Mutating a minibinder against an archaeal flavodoxin-like protein

The target was a flavodoxin-like domain-containing protein from Candidatus Woesearchaeota.

Target sequence: MKTLVVFYSMTGMTKEIAVHISEKLDCDIEEIFDVKTRKGILGFIKSGFESVFRIMPKIKETGLNPENYGLIIIGTPVWAGNMASPVRTYLFQNNEKLDKVAFFCTMQGNDNKKIFLEMERVSESEPLACLALTDSEIKQEKHIKKVKEFIKKIKDSGKR

Starting minibinder: MLDEAPERLLEFLRENGDLLEENEEAFREGFREFLEKVAEAYAKYFEEDEDYDEEFEELFEESFGEAKEYLESQ

This is the structural model for those sequences.
């Protein structure tokens, strides 16, 4: 059905995957932007602390309304084992507007399935599929097959 | 490296959280010292300018408040 990919990205890794998915699905895509800067050492420290504390910082108003889509695919980097704090804000603000969802994350290290449980809780929506990719997998182009499997699972679980 | 700040935060809270109720001013000063050490370590690692007094104070006040709420919600 009509699909939107929404994502937050600080270093570009999550953006690369979001773009790849949106091209495969030929669907709309939107990036979440912070209101406050996260540059420099202090911004980096703040980002990690916000994820530990489950903070919902202000984000810039998005231009695309999730109510207009049958499927929202949400992408996030992993910060301190959790979703990026701007993604938490997006999910919380829009949880009554979401129909079907799927989640993906990008991370430097170990698989952390707890992130998807937290995303499900905040979004109040059970995902059709979840995809976790490491930065190493993306750099080695090993993500392409996993993205295909993710999309297949979405199509098999959802109505088209 | 990038996980050190959150890992040190959790350790600080685990080791010092009880102090918040016993002596909030001591907890506040301990948290400030903790944050100074984390910022100093990152500045040394990235070889960046350490002249952030106003920005550091803003981060400290925000993070201290968040730490208090986190501990109280346990």

All structures and outcomes here were computed, and none was confirmed by experiment.

1. The starting binder served as the first template, the design to beat, and received Arg8 to Glu, Val38 to Leu and Ala67 to Val. Arg8 had no steady target contact, while Val38 touched target Ile45 and Ala67 touched target Phe53. The combination was predicted to be very harmful. No reliable bound arrangement emerged, so crowding by the larger side chains at 38 and 67 was only a possible cause.

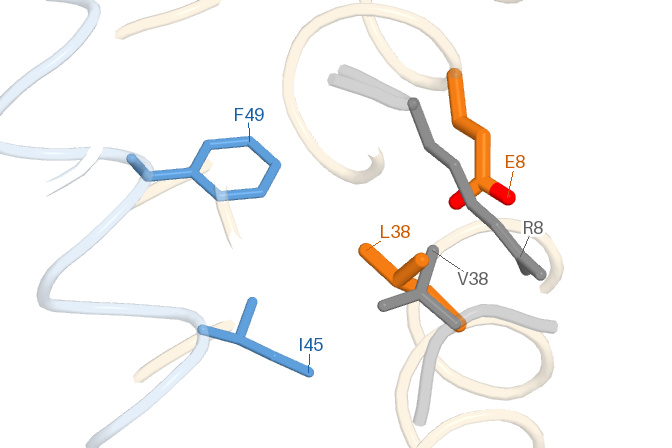
Val38 to Leu and Arg8 to Glu are shown with target Ile45 and Phe49, with old side chains gray, new ones orange and target residues blue. Here and below, any dashes link polar atoms that lie close in one sampled model; some don't hold up in repeat predictions, and the text doesn't count them.

2. This mutant combined Leu9 to Ile, Leu10 to Met and Leu59 to Phe. On the target, Leu9 had touched Phe49, Val52 and Phe53, Leu10 had met Val52, and Leu59 had rested against Leu42, Ile45 and Lys46. The modelled interaction got much weaker. Met10 and Phe59 kept their partners, but Ile9 lost target Val52. Although binder Glu66 gained a salt bridge to target Lys46, binder Ala5 and Tyr42 left target Ile45, and binder Phe34 left target Phe49. The new shapes probably disturbed the fit despite remaining hydrophobic.

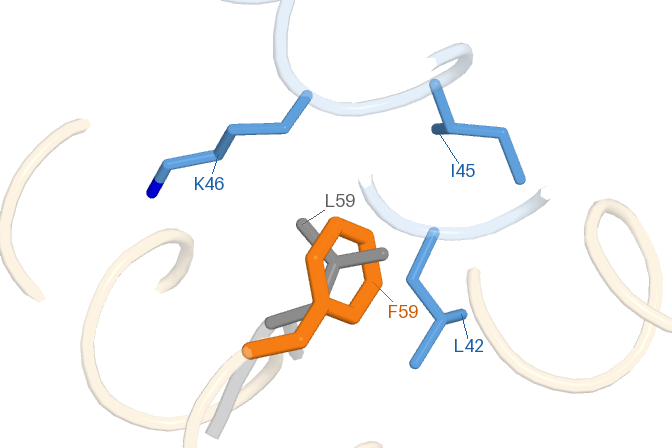
Leu59 to Phe is shown with target Leu42, Ile45 and Lys46.

3. Next came Leu2 to Val, Leu9 to Val and Ala67 to Leu, at positions touching target Phe44, the Phe49/Val52/Phe53 patch and Phe53, respectively. The mutant was far inferior by the score and could not be placed confidently on the target. Shortening the leucines may have left gaps, or Leu67 may have been too bulky.

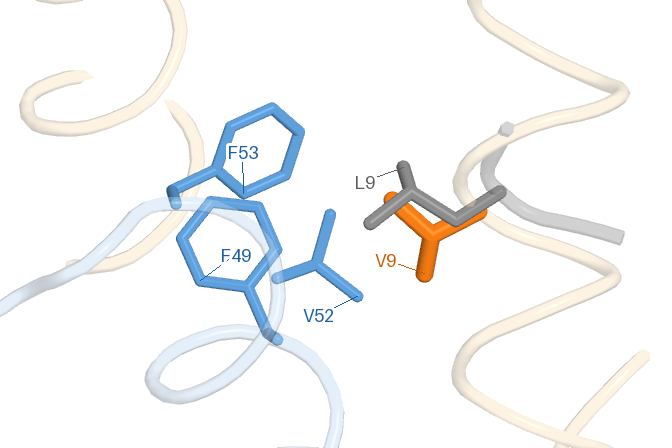
Leu9 to Val is shown with target Phe49, Val52 and Phe53.

4. Glu66 to Thr altered a helix 3 residue that lay against target Phe53 and Ile55, near the like charge of target Glu50. The prediction was that it did great harm, leaving no dependable complex. Any relief from repulsion was perhaps outweighed by threonine's short reach and its branching near the backbone, which suits helices poorly.

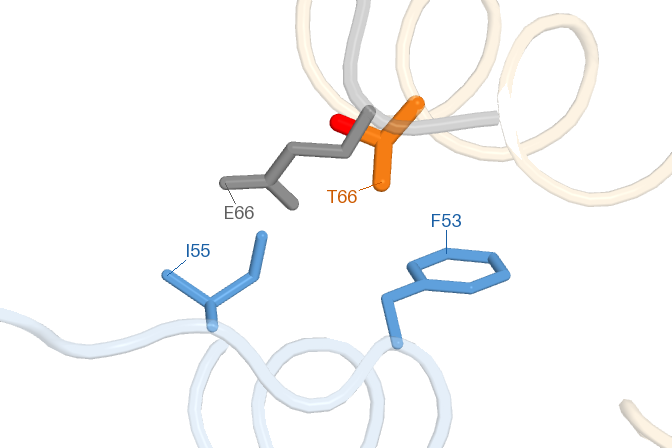
Glu66 to Thr is shown with target Phe53 and Ile55.

5. Tyr70 to Val replaced a binder ring that leaned on target Phe53. This mutation made the modelled interaction far weaker, and the binder's position became uncertain. Valine probably could not cover the target's ring as a broad aromatic side chain could.

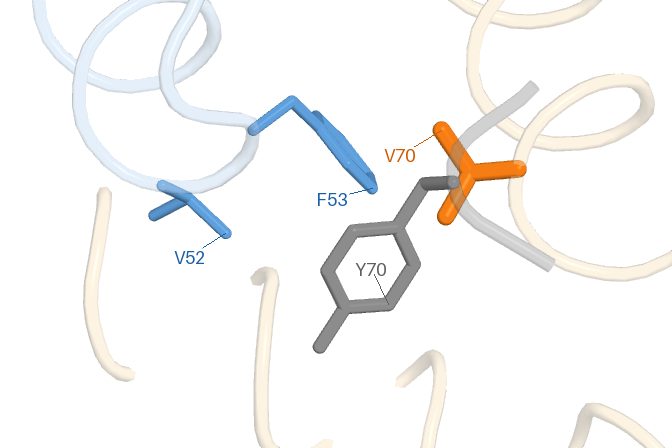
Tyr70 to Val is shown with target Val52 and Phe53.

6. Phe34 to Leu changed a helix 2 residue in contact with target Phe49. It was predicted to be helpful, and the mutant became the template. Leu34 still touched that ring, now joined by binder Ala5 and Phe31. Binder Phe46 also reached target Gly40, while binder Leu13 largely withdrew from target Phe53. The smaller leucine may have let its neighbours close around target Phe49.

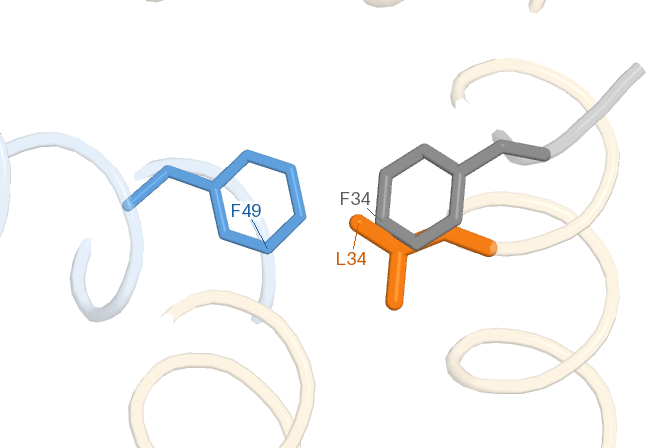
Phe34 to Leu is shown with target Phe49.

7. The Leu34 template received Leu2 to Met, Lys44 to Pro and Glu66 to Gln. Leu2 now touched target Phe44 and Trp79, Lys44 had no steady partner, and Glu66 touched target Phe53 and Ile55. The modelled interaction got stronger, and all three mutations entered the template. Met2 kept its partners and added target Met10, Gln66 kept its own, and Pro44 stayed off the target. Binder Phe56 also met target Leu42. Methionine's flexible reach and glutamine's length without charge were plausible advantages, but their effects could not be separated.

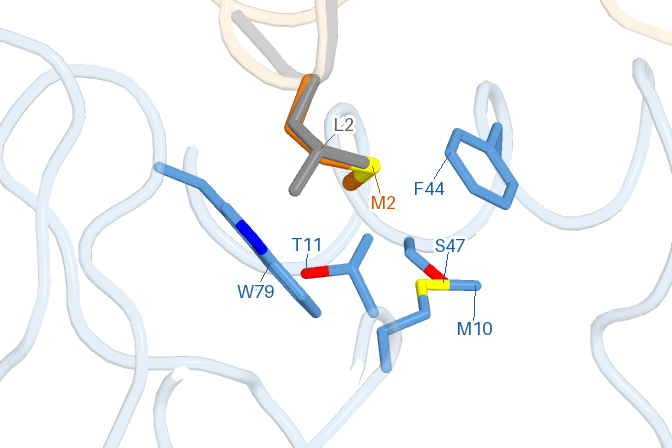
Leu2 to Met is shown with target Met10, Thr11, Phe44, Ser47 and Trp79.

8. Asp3 to Met, Tyr42 to Phe and Ser63 to Gly were made together. Asp3 had hydrogen-bonded to the backbone of target Ala80, Tyr42 had covered target Ile41, Phe44 and Ile45, and Ser63 had touched target Phe49. By the score, the result was greatly inferior. The hydrogen bond vanished, binder Phe42 missed target Ile45, and Gly63 only grazed target Phe53. Binder Ala5 and Leu34 also lost target Phe49, suggesting a broadly loosened interface.

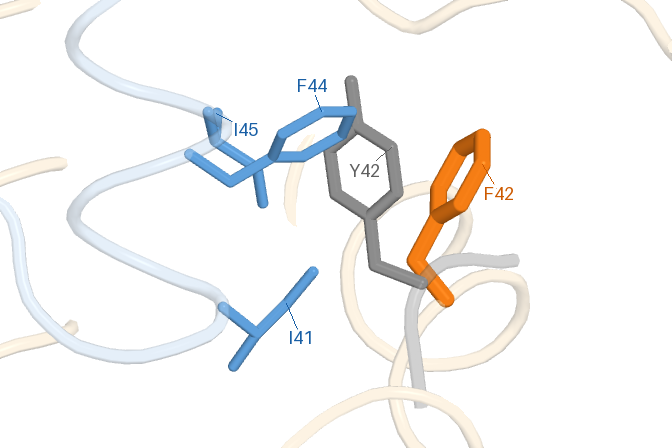
Tyr42 to Phe is shown with target Ile41, Phe44 and Ile45.

9. This mutant carried Val38 to Leu, Glu47 to Pro and Ser63 to Gly. Val38 had met target Ile45 and Ser63 target Phe49, while Glu47 lay in a loop without a steady partner. A large weakening of the modelled interaction followed. Leu38 gained target Phe49, but binder Gly63 and Ala5 lost it. Binder Met2 left target Met10, and the Asp3 hydrogen bond disappeared. Glycine may have loosened helix 3, or leucine may have nudged the binder aside.

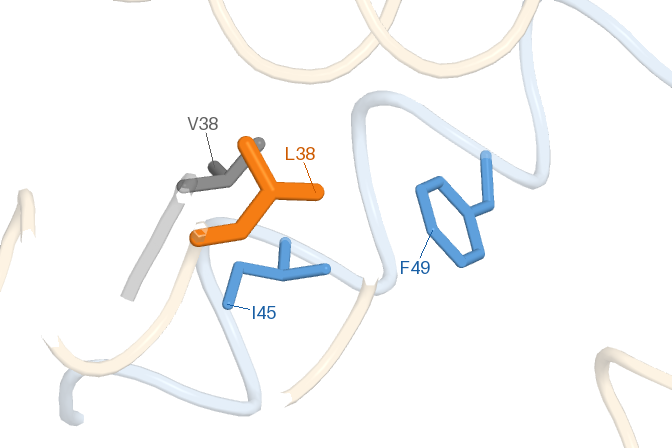
Val38 to Leu is shown with target Ile45 and Phe49.

10. Leu35 to Gly, Val38 to Thr and Ser63 to Ile changed residues that touched, respectively, target Ile45 and Phe49, Ile45 alone, and Phe49 alone. Together they were predicted to be harmless but no help, so the template stayed. Gly35 only brushed target Ile45, while Thr38, shaped much like valine, and Ile63 kept their partners. Binder Phe31 gained target Phe53, and binder Leu59 gained target Arg38, so gains may have offset losses.

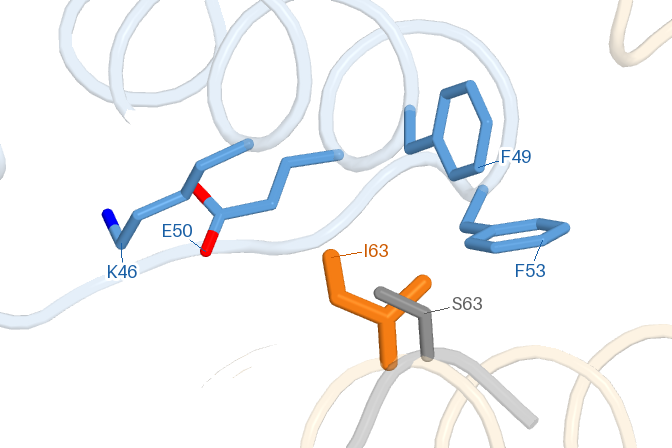
Ser63 to Ile is shown with target Lys46, Phe49, Glu50 and Phe53.

11. Leu35 to Thr tested the binder position against target Ile45 and Phe49 by itself. The modelled interaction stayed about the same, and the template kept leucine. Thr35 held Ile45 but gave up Phe49, which other binder residues probably covered well enough.

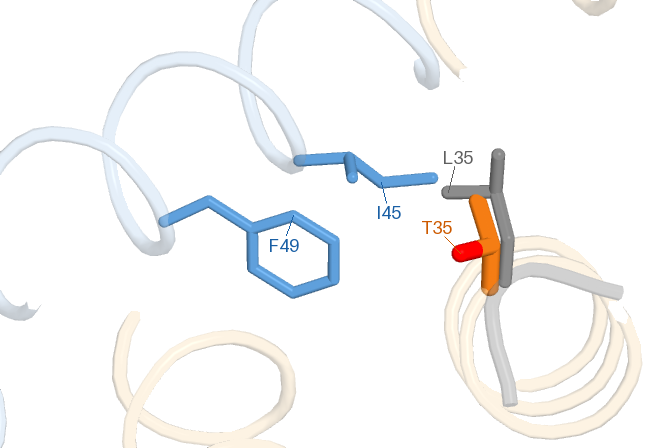
Leu35 to Thr is shown with target Ile45 and Phe49.

12. The next mutations were Leu13 to Val, Val38 to Asn and Glu62 to Asp. Leu13 had skimmed target Phe53, Val38 had touched target Ile45, and Glu62 had formed a salt bridge with target Lys46 near target Glu50. The set was predicted to be harmful. Val13 engaged Phe53 and Asn38 kept Ile45, but Asp62 lost the bridge, probably because it was too short. Despite new hydrophobic contacts elsewhere, binder Met2 lost target Met10 and Trp79, and binder Asp3 lost its hydrogen bond.

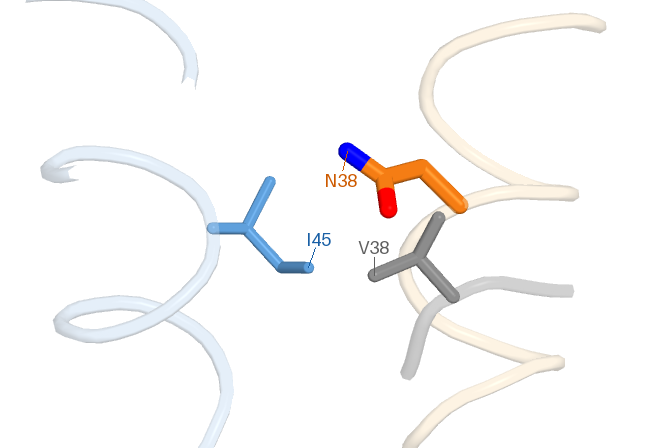
Val38 to Asn is shown with target Ile45.

13. Tyr42 to Leu was combined with Gln66 to Val and Ala67 to Phe. Tyr42 had spanned target Ile41, Phe44 and Ile45, Gln66 had touched target Phe53 and Ile55, and Ala67 had met Phe53. The mutant proved far inferior by the score, with no trustworthy placement. A lost ring at 42, a short branched residue at 66 or extra bulk at 67 could each have contributed.

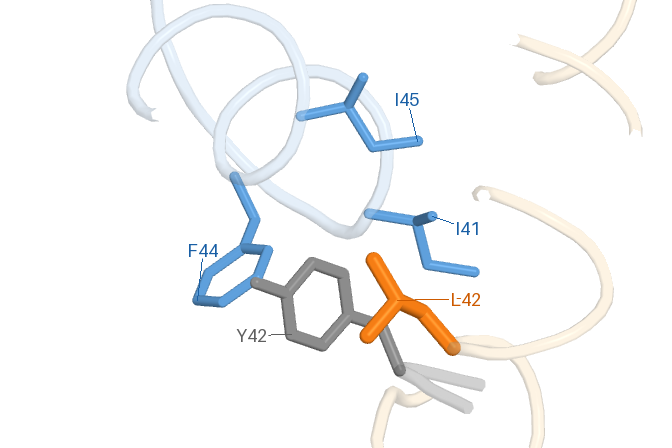
Tyr42 to Leu is shown with target Ile41, Phe44 and Ile45.

14. Met2 to Leu and Gln66 to Glu restored starting residues, alongside Val38 to Leu. On the target, Met2 had touched Met10, Phe44 and Trp79, Gln66 had touched Phe53 and Ile55, and Val38 had touched Ile45. The modelled interaction got weaker. Leu2 retained only target Phe44, Glu66 kept its partners, and Leu38 added target Phe49. This was consistent with a benefit from Met2 or Gln66, though Leu38 could also have been responsible.

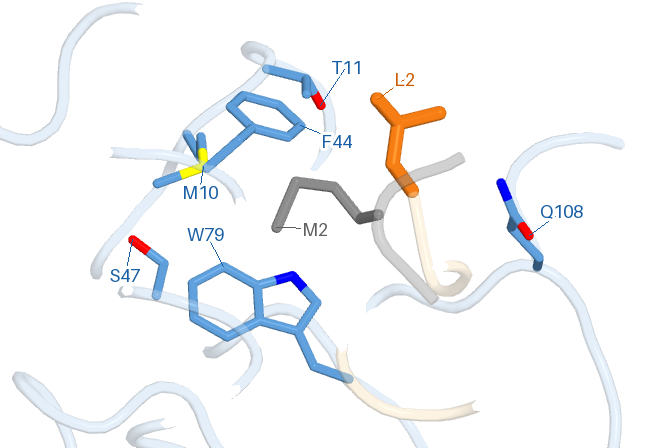
Met2 to Leu is shown with target Met10, Thr11, Phe44, Ser47, Trp79 and Gln108.

15. Phe46 to Tyr added a hydroxyl to a binder loop residue lying against target Gly40, Ile41 and Phe44. The mutation was predicted to be harmful. Tyr46 kept those partners, so local contacts did not explain the result. Farther away, binder Met2, Asp3 and Leu34 lost target Met10, Ala80 and Phe49, respectively, hinting that the binder had shifted.

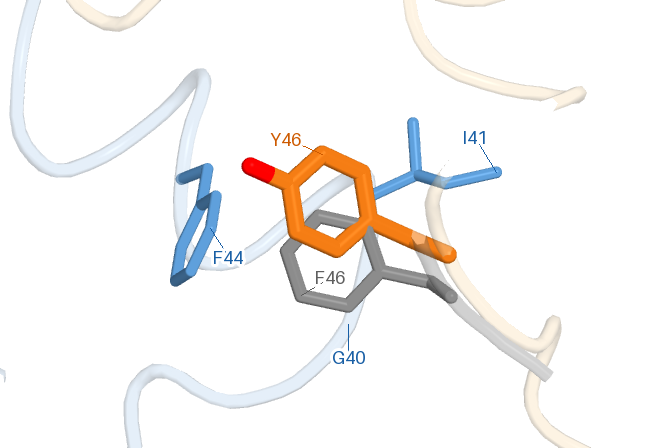
Phe46 to Tyr is shown with target Gly40, Ile41 and Phe44.

16. Met2 to Pro and Leu10 to Ala accompanied Phe46 to Tyr. On the target, Met2 had touched Met10, Phe44 and Trp79, Leu10 had touched Val52, and Phe46 had touched Gly40, Ile41 and Phe44. The score placed this mutant as inferior to the template. Tyr46 kept its partners, but Pro2 and Ala10 lost theirs, probably for lack of reach. The Asp3 hydrogen bond also went, and binder Leu34 and Leu35 left target Phe49.

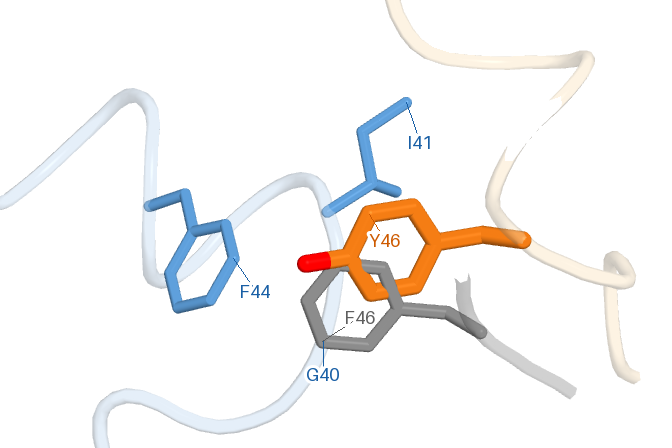
Phe46 to Tyr is shown in this combined mutant with target Gly40, Ile41 and Phe44.

The best design was mutant 7, carrying Leu2 to Met, Phe34 to Leu, Lys44 to Pro and Glu66 to Gln. It was far superior to the start by the score, with a confidently predicted interface.

Final minibinder: MMDEAPERLLEFLRENGDLLEENEEAFREGFRELLEKVAEAYAPYFEEDEDYDEEFEELFEESFGQAKEYLESQ

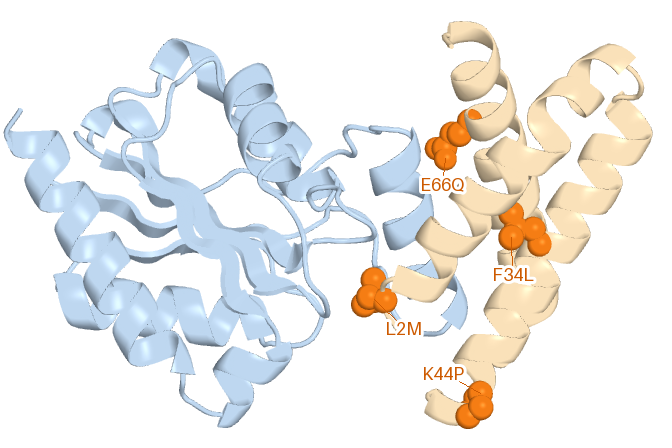
The final complex shows the target in pale blue and the binder in pale orange, with side chains that differ from the start as orange spheres.

The predictions favored closely fitted hydrophobic cover for the target's Ile41 to Phe53 stretch. The clearest preferences, from single mutations, were for binder Leu34 over Phe against target Phe49, Tyr70 over Val against target Phe53, Phe46 over Tyr beside target Ile41, and a long side chain over Thr at binder position 66. Binder position 35 tolerated a smaller residue.

More tentatively, the combined mutants favored flexible Met2 against target Met10, Phe44 and Trp79, Leu9 and Tyr42 over the hydrophobic stretch, and neutral Gln66. They also supported keeping binder Asp3 for the backbone of target Ala80 and binder Glu62 for target Lys46. Binder changes to avoid, though never tested alone, were leucine at 38, glycine at 63 and anything bulkier than alanine at 67.